The target was a DUF6988 family protein from Vibrio.

Target sequence: MTTIEKSFELSKDISKSLEGLTTSSDDKLLFPGLFHSLVIEHHRSIIVLCERQLYSSAASLIRPVFESYVKGLWFAEFAEESDFEKLRNDEFNKEFFKLVNALDKKIIMALKQQKNDIGLI

Starting binder sequence: EKKSDSSSSDGIDIIIMVTAIPAAGSAVFILYYLNKKNKKKKDDDKEDEKVKKLLKKIIKRLKDFLN

Here is the predicted structure of the unmutated complex.
Amino acid sequence: MTTIEKSFELSKDISKSLEGLTTSSDDKLLFPGLFHSLVIEHHRSIIVLCERQLYSSAASLIRPVFESYVKGLWFAEFAEESDFEKLRNDEFNKEFFKLVNALDKKIIMALKQQKNDIGLI
Amino acid sequence: EKKSDSSSSDGIDIIIMVTAIPAAGSAVFILYYLNKKNKKKKDDDKEDEKVKKLLKKIIKRLKDFLN
């Protein structure tokens, strides 16, 4: 199978896995879900644009994919009520690299903890 | 003369590969976090097994894709 064909199969499996899920009324679940849904939509759009040989348009979505992914993770792990209020009012303006740095630190700390839990330091 | 046809094809494959990883990660997040926490009834072993099967399938598909 070509890379495009494999990618469509992955996108189909993702869509099937999510079929029937309901949205939450809780902001702490709703907004991360919306960002992650946008990631999935952008990924599908990239595949379609590549299939149509619209490569510059597909490439333009790479950054939105990663931005939406990082925001989805950040709002799930770090966002406080004031951040959700800002997001609802289109006033959320935290710099992207700060979102990445916060997540990066948490991942590094989690990996260190996992090594310690295995034992023999 | 022109060269680099494989360079064009490699670029497309890279774009698709690097975006497939966050797409699978987002699907895992939605299945794990939103499905379980949104419904939360915690004692539904059948629902938990269904979610585990879906997560394993997505991860397997991603591994096959990156291979």
């Amino acid at each position: 199978m070509t890379t495009i064909e494999k990618s469509f199969e992955l996108s189909k499996d993702i869509s099937k896995s999510l079929e029937g899920l309901t949205t939450s009324s809780d902001d702490k679940l709703l907004f991360p879900g919306l960002f992650h849904s946008l990631v999935i939509e952008h990924h599908r759009s990239i595949i379609v644009l590549c299939e149509r040989q619209l490569y510059s348009s597909a490439a333009s979505l790479i950054r939105p994919v990663f931005e939406s992914y990082v925001k989805g993770l950040w709002f799930a792990e770090f966002a406080e009520e004031s951040d959700f209020e800002k997001l609802r009012n289109d006033e959320f303006n935290k710099e992207f690299f700060k979102l990445v740095n916060a997540l990066d630190k948490k991942i590094i700390m989690a990996l260190k903890q996992q090594k310690n839990d295995i034992g023999l330091i | 003369e022109k060269k680099s046809d494989s360079s064009s094809s490699d670029g497309i494959d890279i774009i698709i590969m690097v975006t497939a990883i966050p797409a699978a990660g987002s699907a895992v997040f939605i299945l794990y976090y939103l499905n379980k926490k949104n419904k939360k009834k915690k004692d539904d072993d059948k629902e938990d097994e269904k979610v585990k099967k879906l997560l394993k399938k997505i991860i397997k598909r991603l591994k096959d894709f990156l291979n």

All structures and effects described here were computed, not measured by experiment.

Relative to the starting design, the first trial, Ile16Leu + Ile30Tyr + Arg61Lys, was predicted to bind about the same. Binder Leu16 exchanged target Cys50 for Ile47, and binder Tyr30 exchanged target His36 for Gly33. The lysine left target Leu10 but formed salt bridges with both Glu9 and Asp13. These trades apparently balanced, and the starting design remained the current lead.

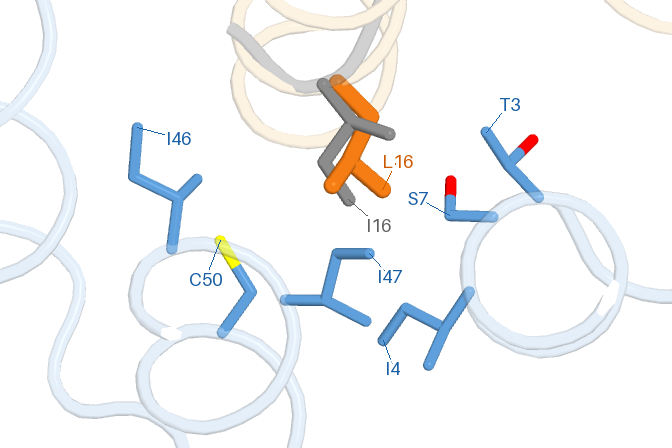
Ile16Leu near target Thr3, Ile4, Ile47 and Cys50, with the old side chain gray, the new one orange and target residues blue. Throughout, dashed lines are the polar contacts of just the one model drawn; the text follows the consensus of the predictions, so the two can differ.

According to the structural model, Ile16Pro + Ile58Gln + Phe65Ala greatly decreased binding. The binder could not be placed reliably, so the new contacts were unknown. Proline may have distorted its first helix, while alanine removed the ring that had rested against target Thr3, Lys6 and Ser7.

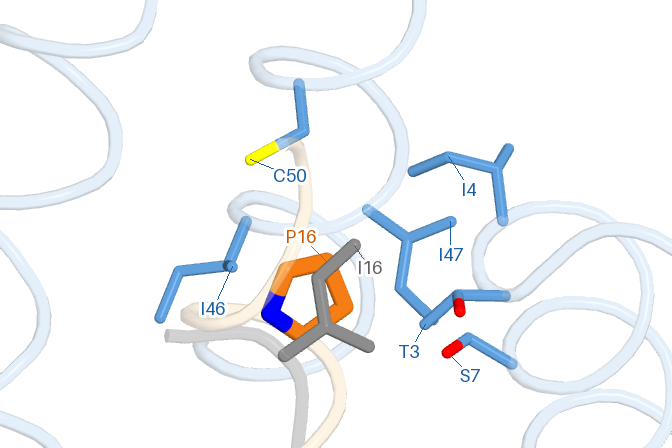
Ile16Pro near target Thr3, Ile4 and Cys50.

According to the prediction, Leu31Thr + Tyr33Met made the binder worse at holding the target. Binder Leu31 had lain against target Ser17 and Leu18, whereas threonine offered only a hydrogen bond to Ser17. The methionine settled against target Leu29, but perhaps could not repay the lost hydrophobic contact.

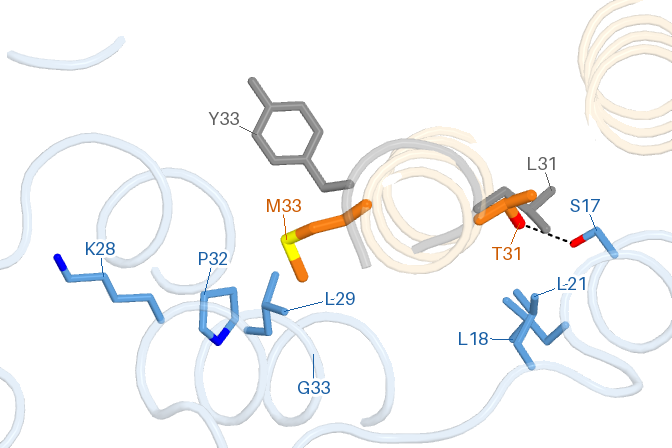
Leu31Thr + Tyr33Met near target Ser17, Leu18 and Leu29.

Relative to the current lead, Val18Ile + Thr19Ala + Lys36Arg was expected to bind about equally well. Binder Ala19 gave up target Ile46, Ile62 and Val65 for His43, while binder Ile18 reached target Ile62, possibly in compensation. The arginine found no lasting partner, and the set was dropped.

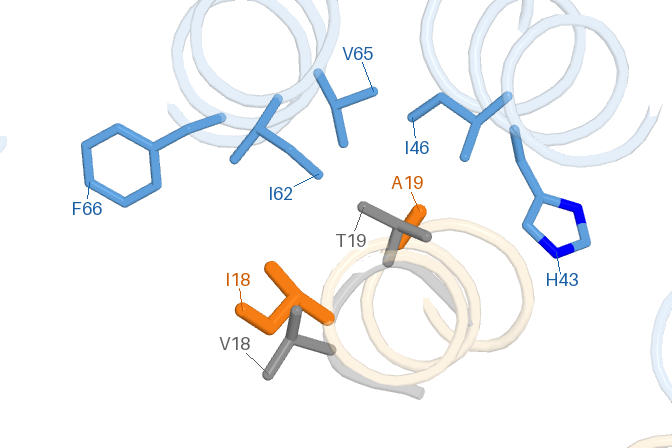
Val18Ile + Thr19Ala near target His43, Ile46 and Ile62.

In the structural model, Phe29Thr + Leu54Thr left binding essentially unaffected and was not retained. Binder position 29 kept target His36 but lost Pro32, Leu73 and Ala76, and binder position 54 stayed against target Ser17. New contacts from binder Leu34 and Asn38 to target Pro32 and Leu29, respectively, may have offset the missing ring.

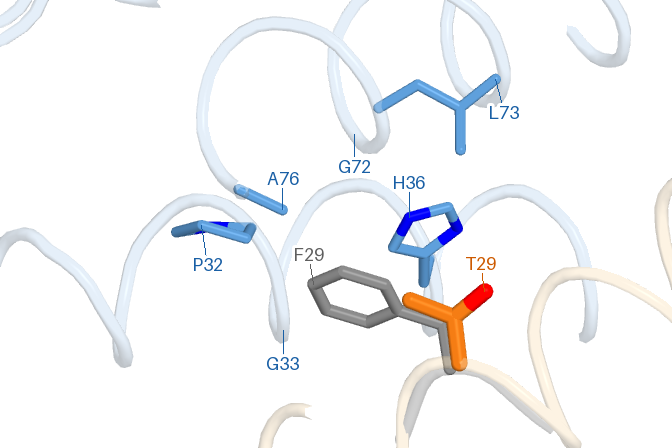
Phe29Thr near target Pro32, His36, Leu73 and Ala76.

Ile12Val + Ala23Ile was predicted to make the binder worse at holding the target, and no dependable bound arrangement emerged. Binder Ile12 had touched target Cys50 and Tyr55, and binder Ala23 had sat against target His43. A branched side chain may have been too bulky for the alanine's place, although the trial did not separate the two mutations.

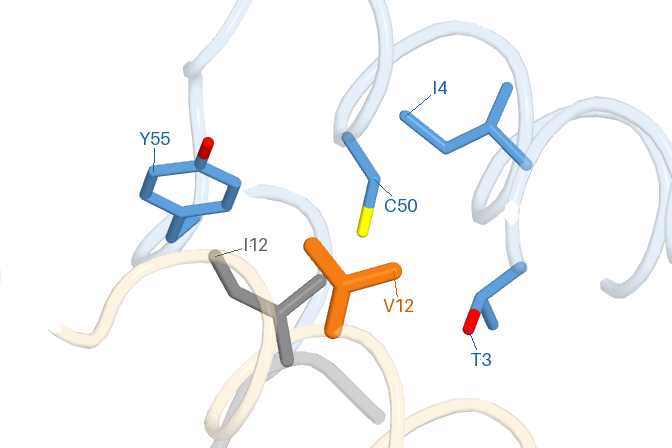
Ile12Val near target Cys50 and Tyr55.

Compared with the current lead, Ala23Tyr + Asn38Gln was predicted to bind far worse, again with an uncertain placement. Binder Asn38 had only grazed target Leu29, so the likelier cause was a large ring forced into the space beside target His43 that a methyl group had occupied.

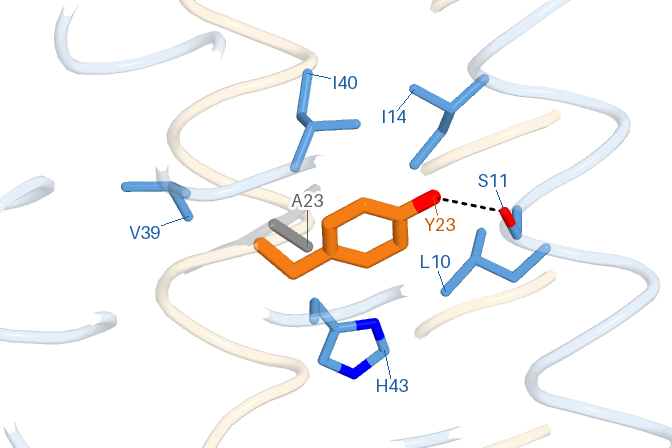
Ala23Tyr near target Ile14, Ile40 and His43.

According to the model, Ile12Pro + Asp13Glu left binding about the same and was set aside. Proline preserved the contacts with target Cys50 and Tyr55, and glutamate preserved the hydrogen bond to target Thr3. Helices tolerate proline best near their beginning, which may explain its acceptance here.

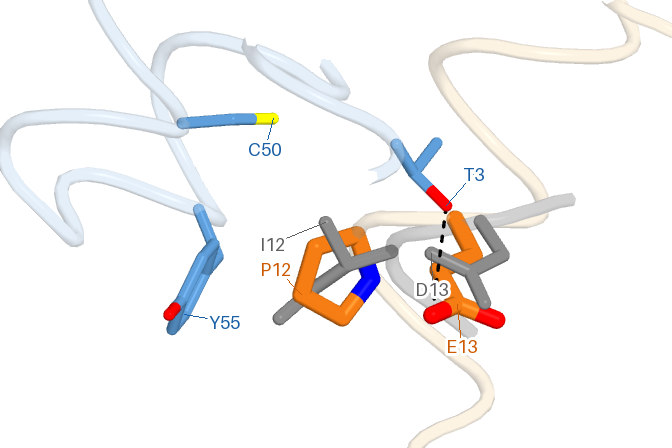
Ile12Pro + Asp13Glu near target Thr3, Cys50 and Tyr55.

According to the prediction, Ile16Leu + Ala24Val + Lys57Phe made the binder better at holding the target. Binder Val24 engaged target Leu10 and Ile14, where alanine had scarcely reached Ile14. Binder Phe57 lay against target Asp13 in place of a salt bridge, and binder Leu16 again traded target Cys50 for Ile47. Added hydrophobic burial plausibly helped, though no mutation was tested alone. This design became the current lead.

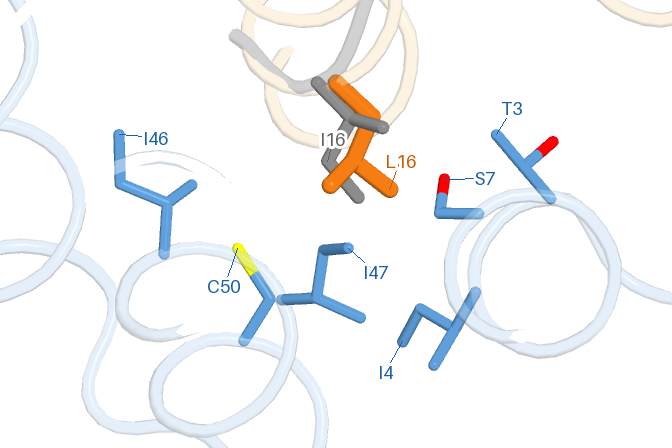
Ile16Leu near target Thr3, Ile4, Ile47 and Cys50.

Relative to this new lead, Ala23Ser + Leu34His was expected to bind about the same and was not adopted. Serine stayed against target His43 and added a hydrogen bond to it, while binder position 34 shifted from target Leu29 to Leu21. Serine was presumably small enough to fit where isoleucine and tyrosine were not.

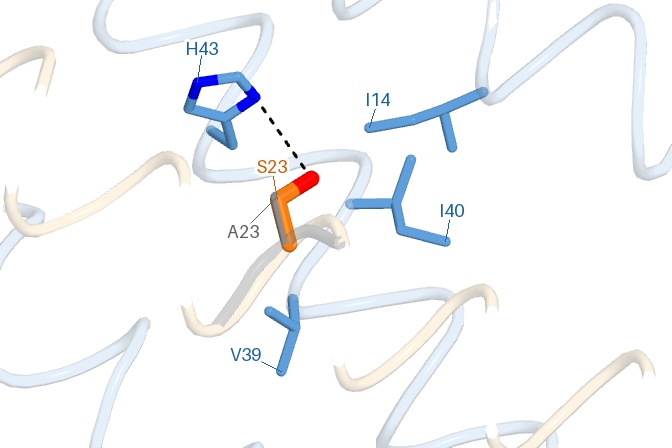
Ala23Ser near target Ile40 and His43.

In the structural model, Lys36Arg + Leu62Phe increased binding to the target. The contacts did not explain the gain: binder position 36 had no stable partner before or after, and binder position 62 only brushed target Leu10 with either side chain. Both mutations were carried into the current lead.

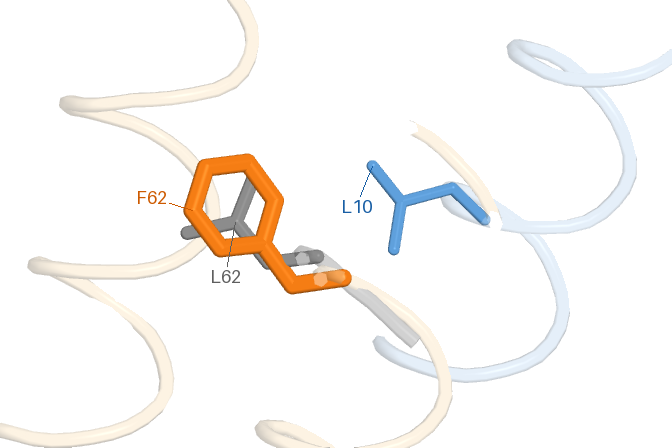
Leu62Phe near target Leu10.

Val24Leu + Ser26Leu was predicted to make the binder much worse at holding the target. Binder Ser26 had hydrogen-bonded to target His36 and nestled against Val39 and Ile40. Its replacement lost that bond and both aliphatic neighbors, reaching target Tyr69, Gly72 and Leu73 instead. Binder position 24 moved from target Leu10 to Ile14, and binder Phe29 lost target Pro32 and His36, suggesting that the added bulk unseated the helix.

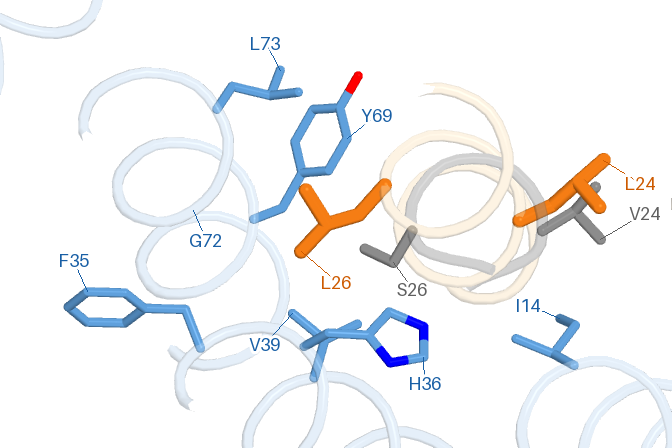
Val24Leu + Ser26Leu near target Ile14, His36 and Tyr69.

Against the current lead, Ser26Gln + Ala27Leu + Ile58Leu was computed to bind far worse, with no trustworthy placement. Binder Ser26 and Ala27 had faced target His36 and Ile14, respectively, and enlarging both probably crowded a close approach. A contribution from binder position 58, previously against target Ile14 and Ser17, could not be excluded.

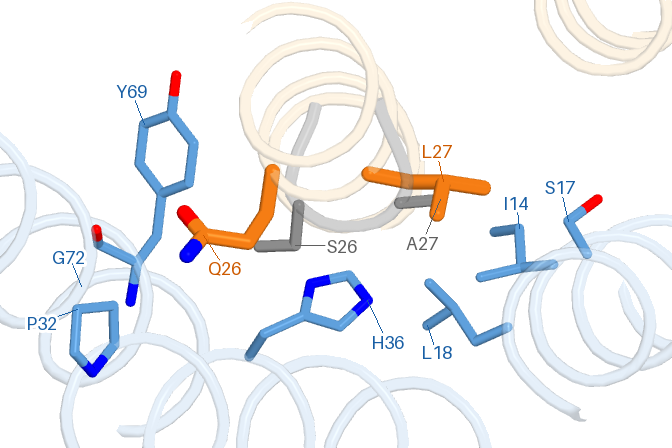
Ser26Gln + Ala27Leu near target Ile14, Leu18 and His36.

According to the structural model, Pro22Phe + Arg61Lys left binding largely unaffected. Phenylalanine met the same target residues as proline, namely Val65, Phe66 and Tyr69. Lysine still touched target Asp13 but lacked the arginine's salt bridge. A gain and a loss may have cancelled, or both may have mattered little. The current lead stood.

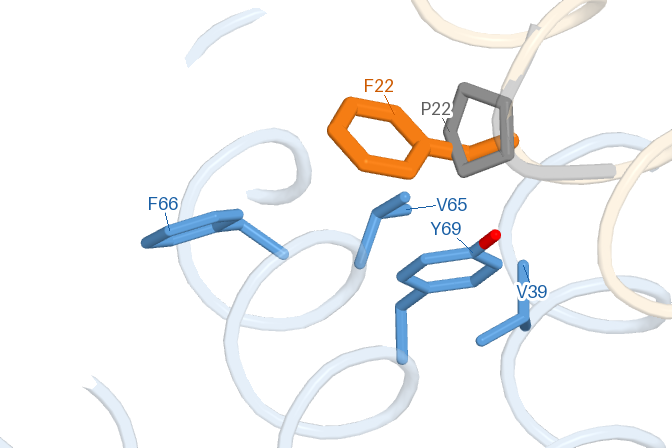
Pro22Phe near target Val65, Phe66 and Tyr69.

In the prediction, Leu34Met + Ile58Val + Arg61Thr weakened the binder's hold on the target. Valine no longer reached target Ile14 and Ser17, and threonine lost the salt bridge to target Asp13. Binder position 34 had no persistent contact in either form, so the shortened side chains of the second helix seemed the likelier cause.

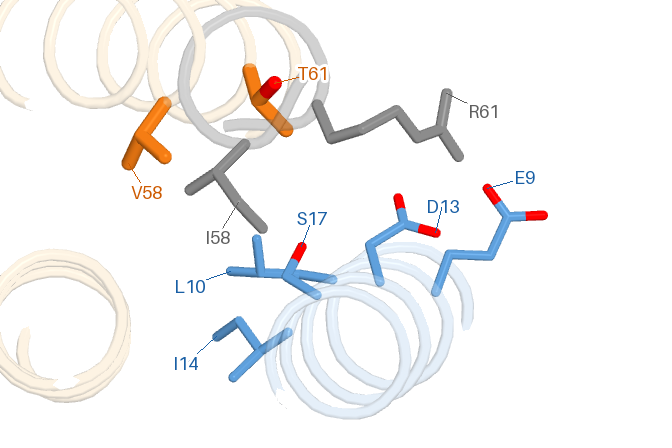
Ile58Val + Arg61Thr near target Asp13, Ile14 and Ser17.

Relative to the current lead, Thr19His + Ala23His was predicted to bind far worse. Both histidines gained neighbors, and binder His23 touched target Ser11, Ile14 and Ile40 while hydrogen-bonding to His43. However, binder Ile15 lost target Ile62, and binder Val18 and Pro22 lost target Phe66. The rings apparently acted as a wedge, making local contacts at the expense of the surrounding fit.

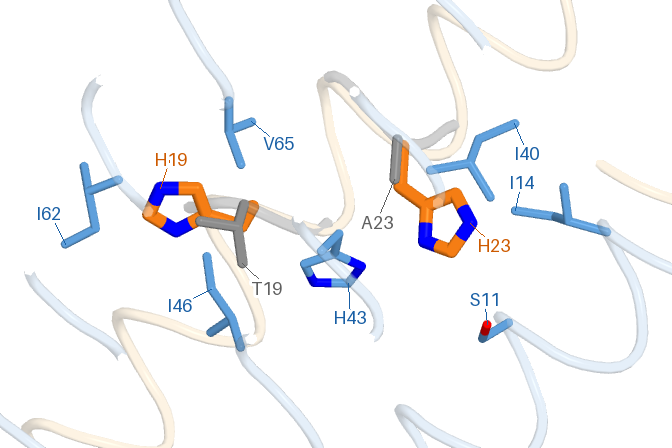
Thr19His + Ala23His near target Ile14, His43 and Ile62.

As modelled, Tyr33Pro + Phe62His sharply decreased binding. Proline kept target Leu29 but lost Ala76, while histidine, like phenylalanine, only skimmed target Leu10. Binder Phe65 shifted from target Leu10 to Thr3. Such modest contact changes suggested damage to the binder itself, perhaps because proline interrupted the backbone hydrogen bonds of its first helix.

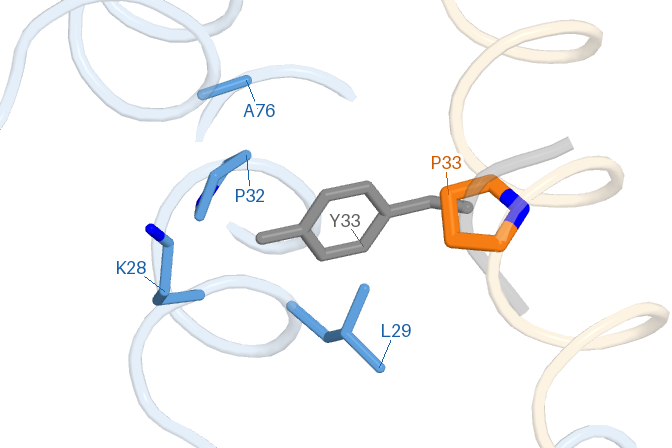
Tyr33Pro near target Leu29, Pro32 and Ala76.

According to the prediction, Pro22Phe + Tyr33Leu + Leu54Asn made the binder better at holding the target. The phenylalanine retained target Val65, Phe66 and Tyr69, the leucine retained target Leu29 and Ala76, and the asparagine added a hydrogen bond to the backbone of target Ser17. Binder Arg36, introduced earlier, now formed a salt bridge with target Glu77. These polar links may have helped, as may removing a mid-helix proline, but their effects were not separable. All three mutations entered the current lead.

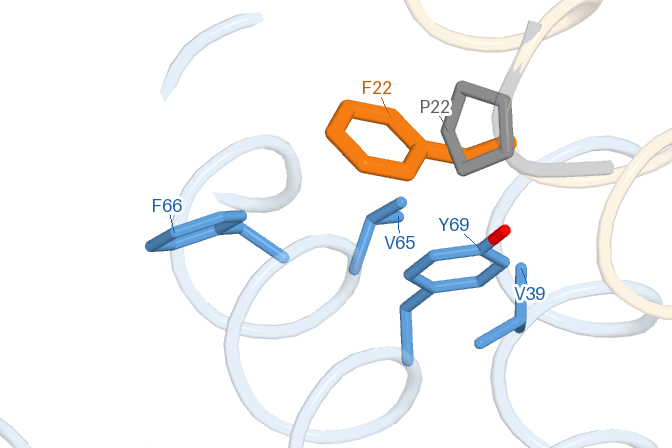
Pro22Phe near target Val39, Val65, Phe66 and Tyr69.

Relative to that lead, Ile15Arg + Arg61Glu was expected to bind far worse. Binder Arg61 had paired with target Glu9 and Asp13, whereas glutamate brought a like charge close to Asp13. Binder Arg15 lost target Ala59 and placed a charged residue against target Ile62. Charge repulsion and a poorer hydrophobic match could both have contributed.

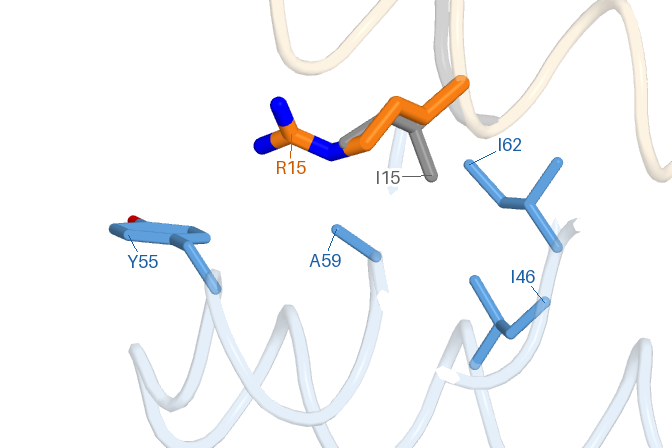
Ile15Arg near target Ala59 and Ile62.

The best design overall therefore carried Ile16Leu + Pro22Phe + Ala24Val + Tyr33Leu + Lys36Arg + Leu54Asn + Lys57Phe + Leu62Phe. It was predicted to bind far better than the start, with a confidently modelled interface.

Final binder sequence: EKKSDSSSSDGIDIILMVTAIFAVGSAVFILYLLNRKNKKKKDDDKEDEKVKKNLKFIIKRFKDFLN

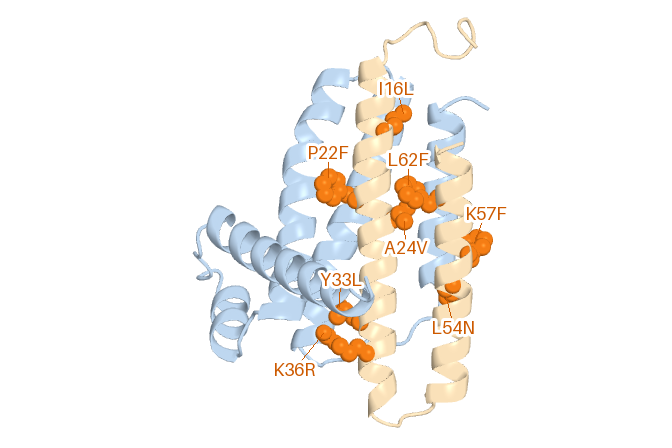
The final complex, with the target pale blue, the binder pale orange and side chains that differ from the start as orange spheres.

For this target, the predictions favored a largely hydrophobic first helix. Binder Ile12, Ile15 and Leu16 covered the region around target Ile47, Cys50, Tyr55 and Ile62. Binder Phe22 met target Phe66 and Tyr69, binder Val24 met target Leu10 and Ile14, and binder Leu33 met target Leu29 and Ala76. Between these contacts, small side chains appeared preferable: alanine or serine at binder position 23, facing target His43, serine at binder position 26, bonded to target His36, and possibly alanine at binder position 27.

On the second helix, the predictions favored a positive charge at binder position 61, near target Glu9 and Asp13, with binder Ile58 and Phe65 supplying nonpolar contact. Polar links from binder Asn54 to target Ser17, and from Arg36 on the binder's first helix to target Glu77, accompanied the best result. The changes to avoid, all inferred from combined mutations, were bulk at binder positions 23 and 26, proline at 16 or 33, a charge at 15, a small polar residue at 31, and a short or acidic side chain at 61.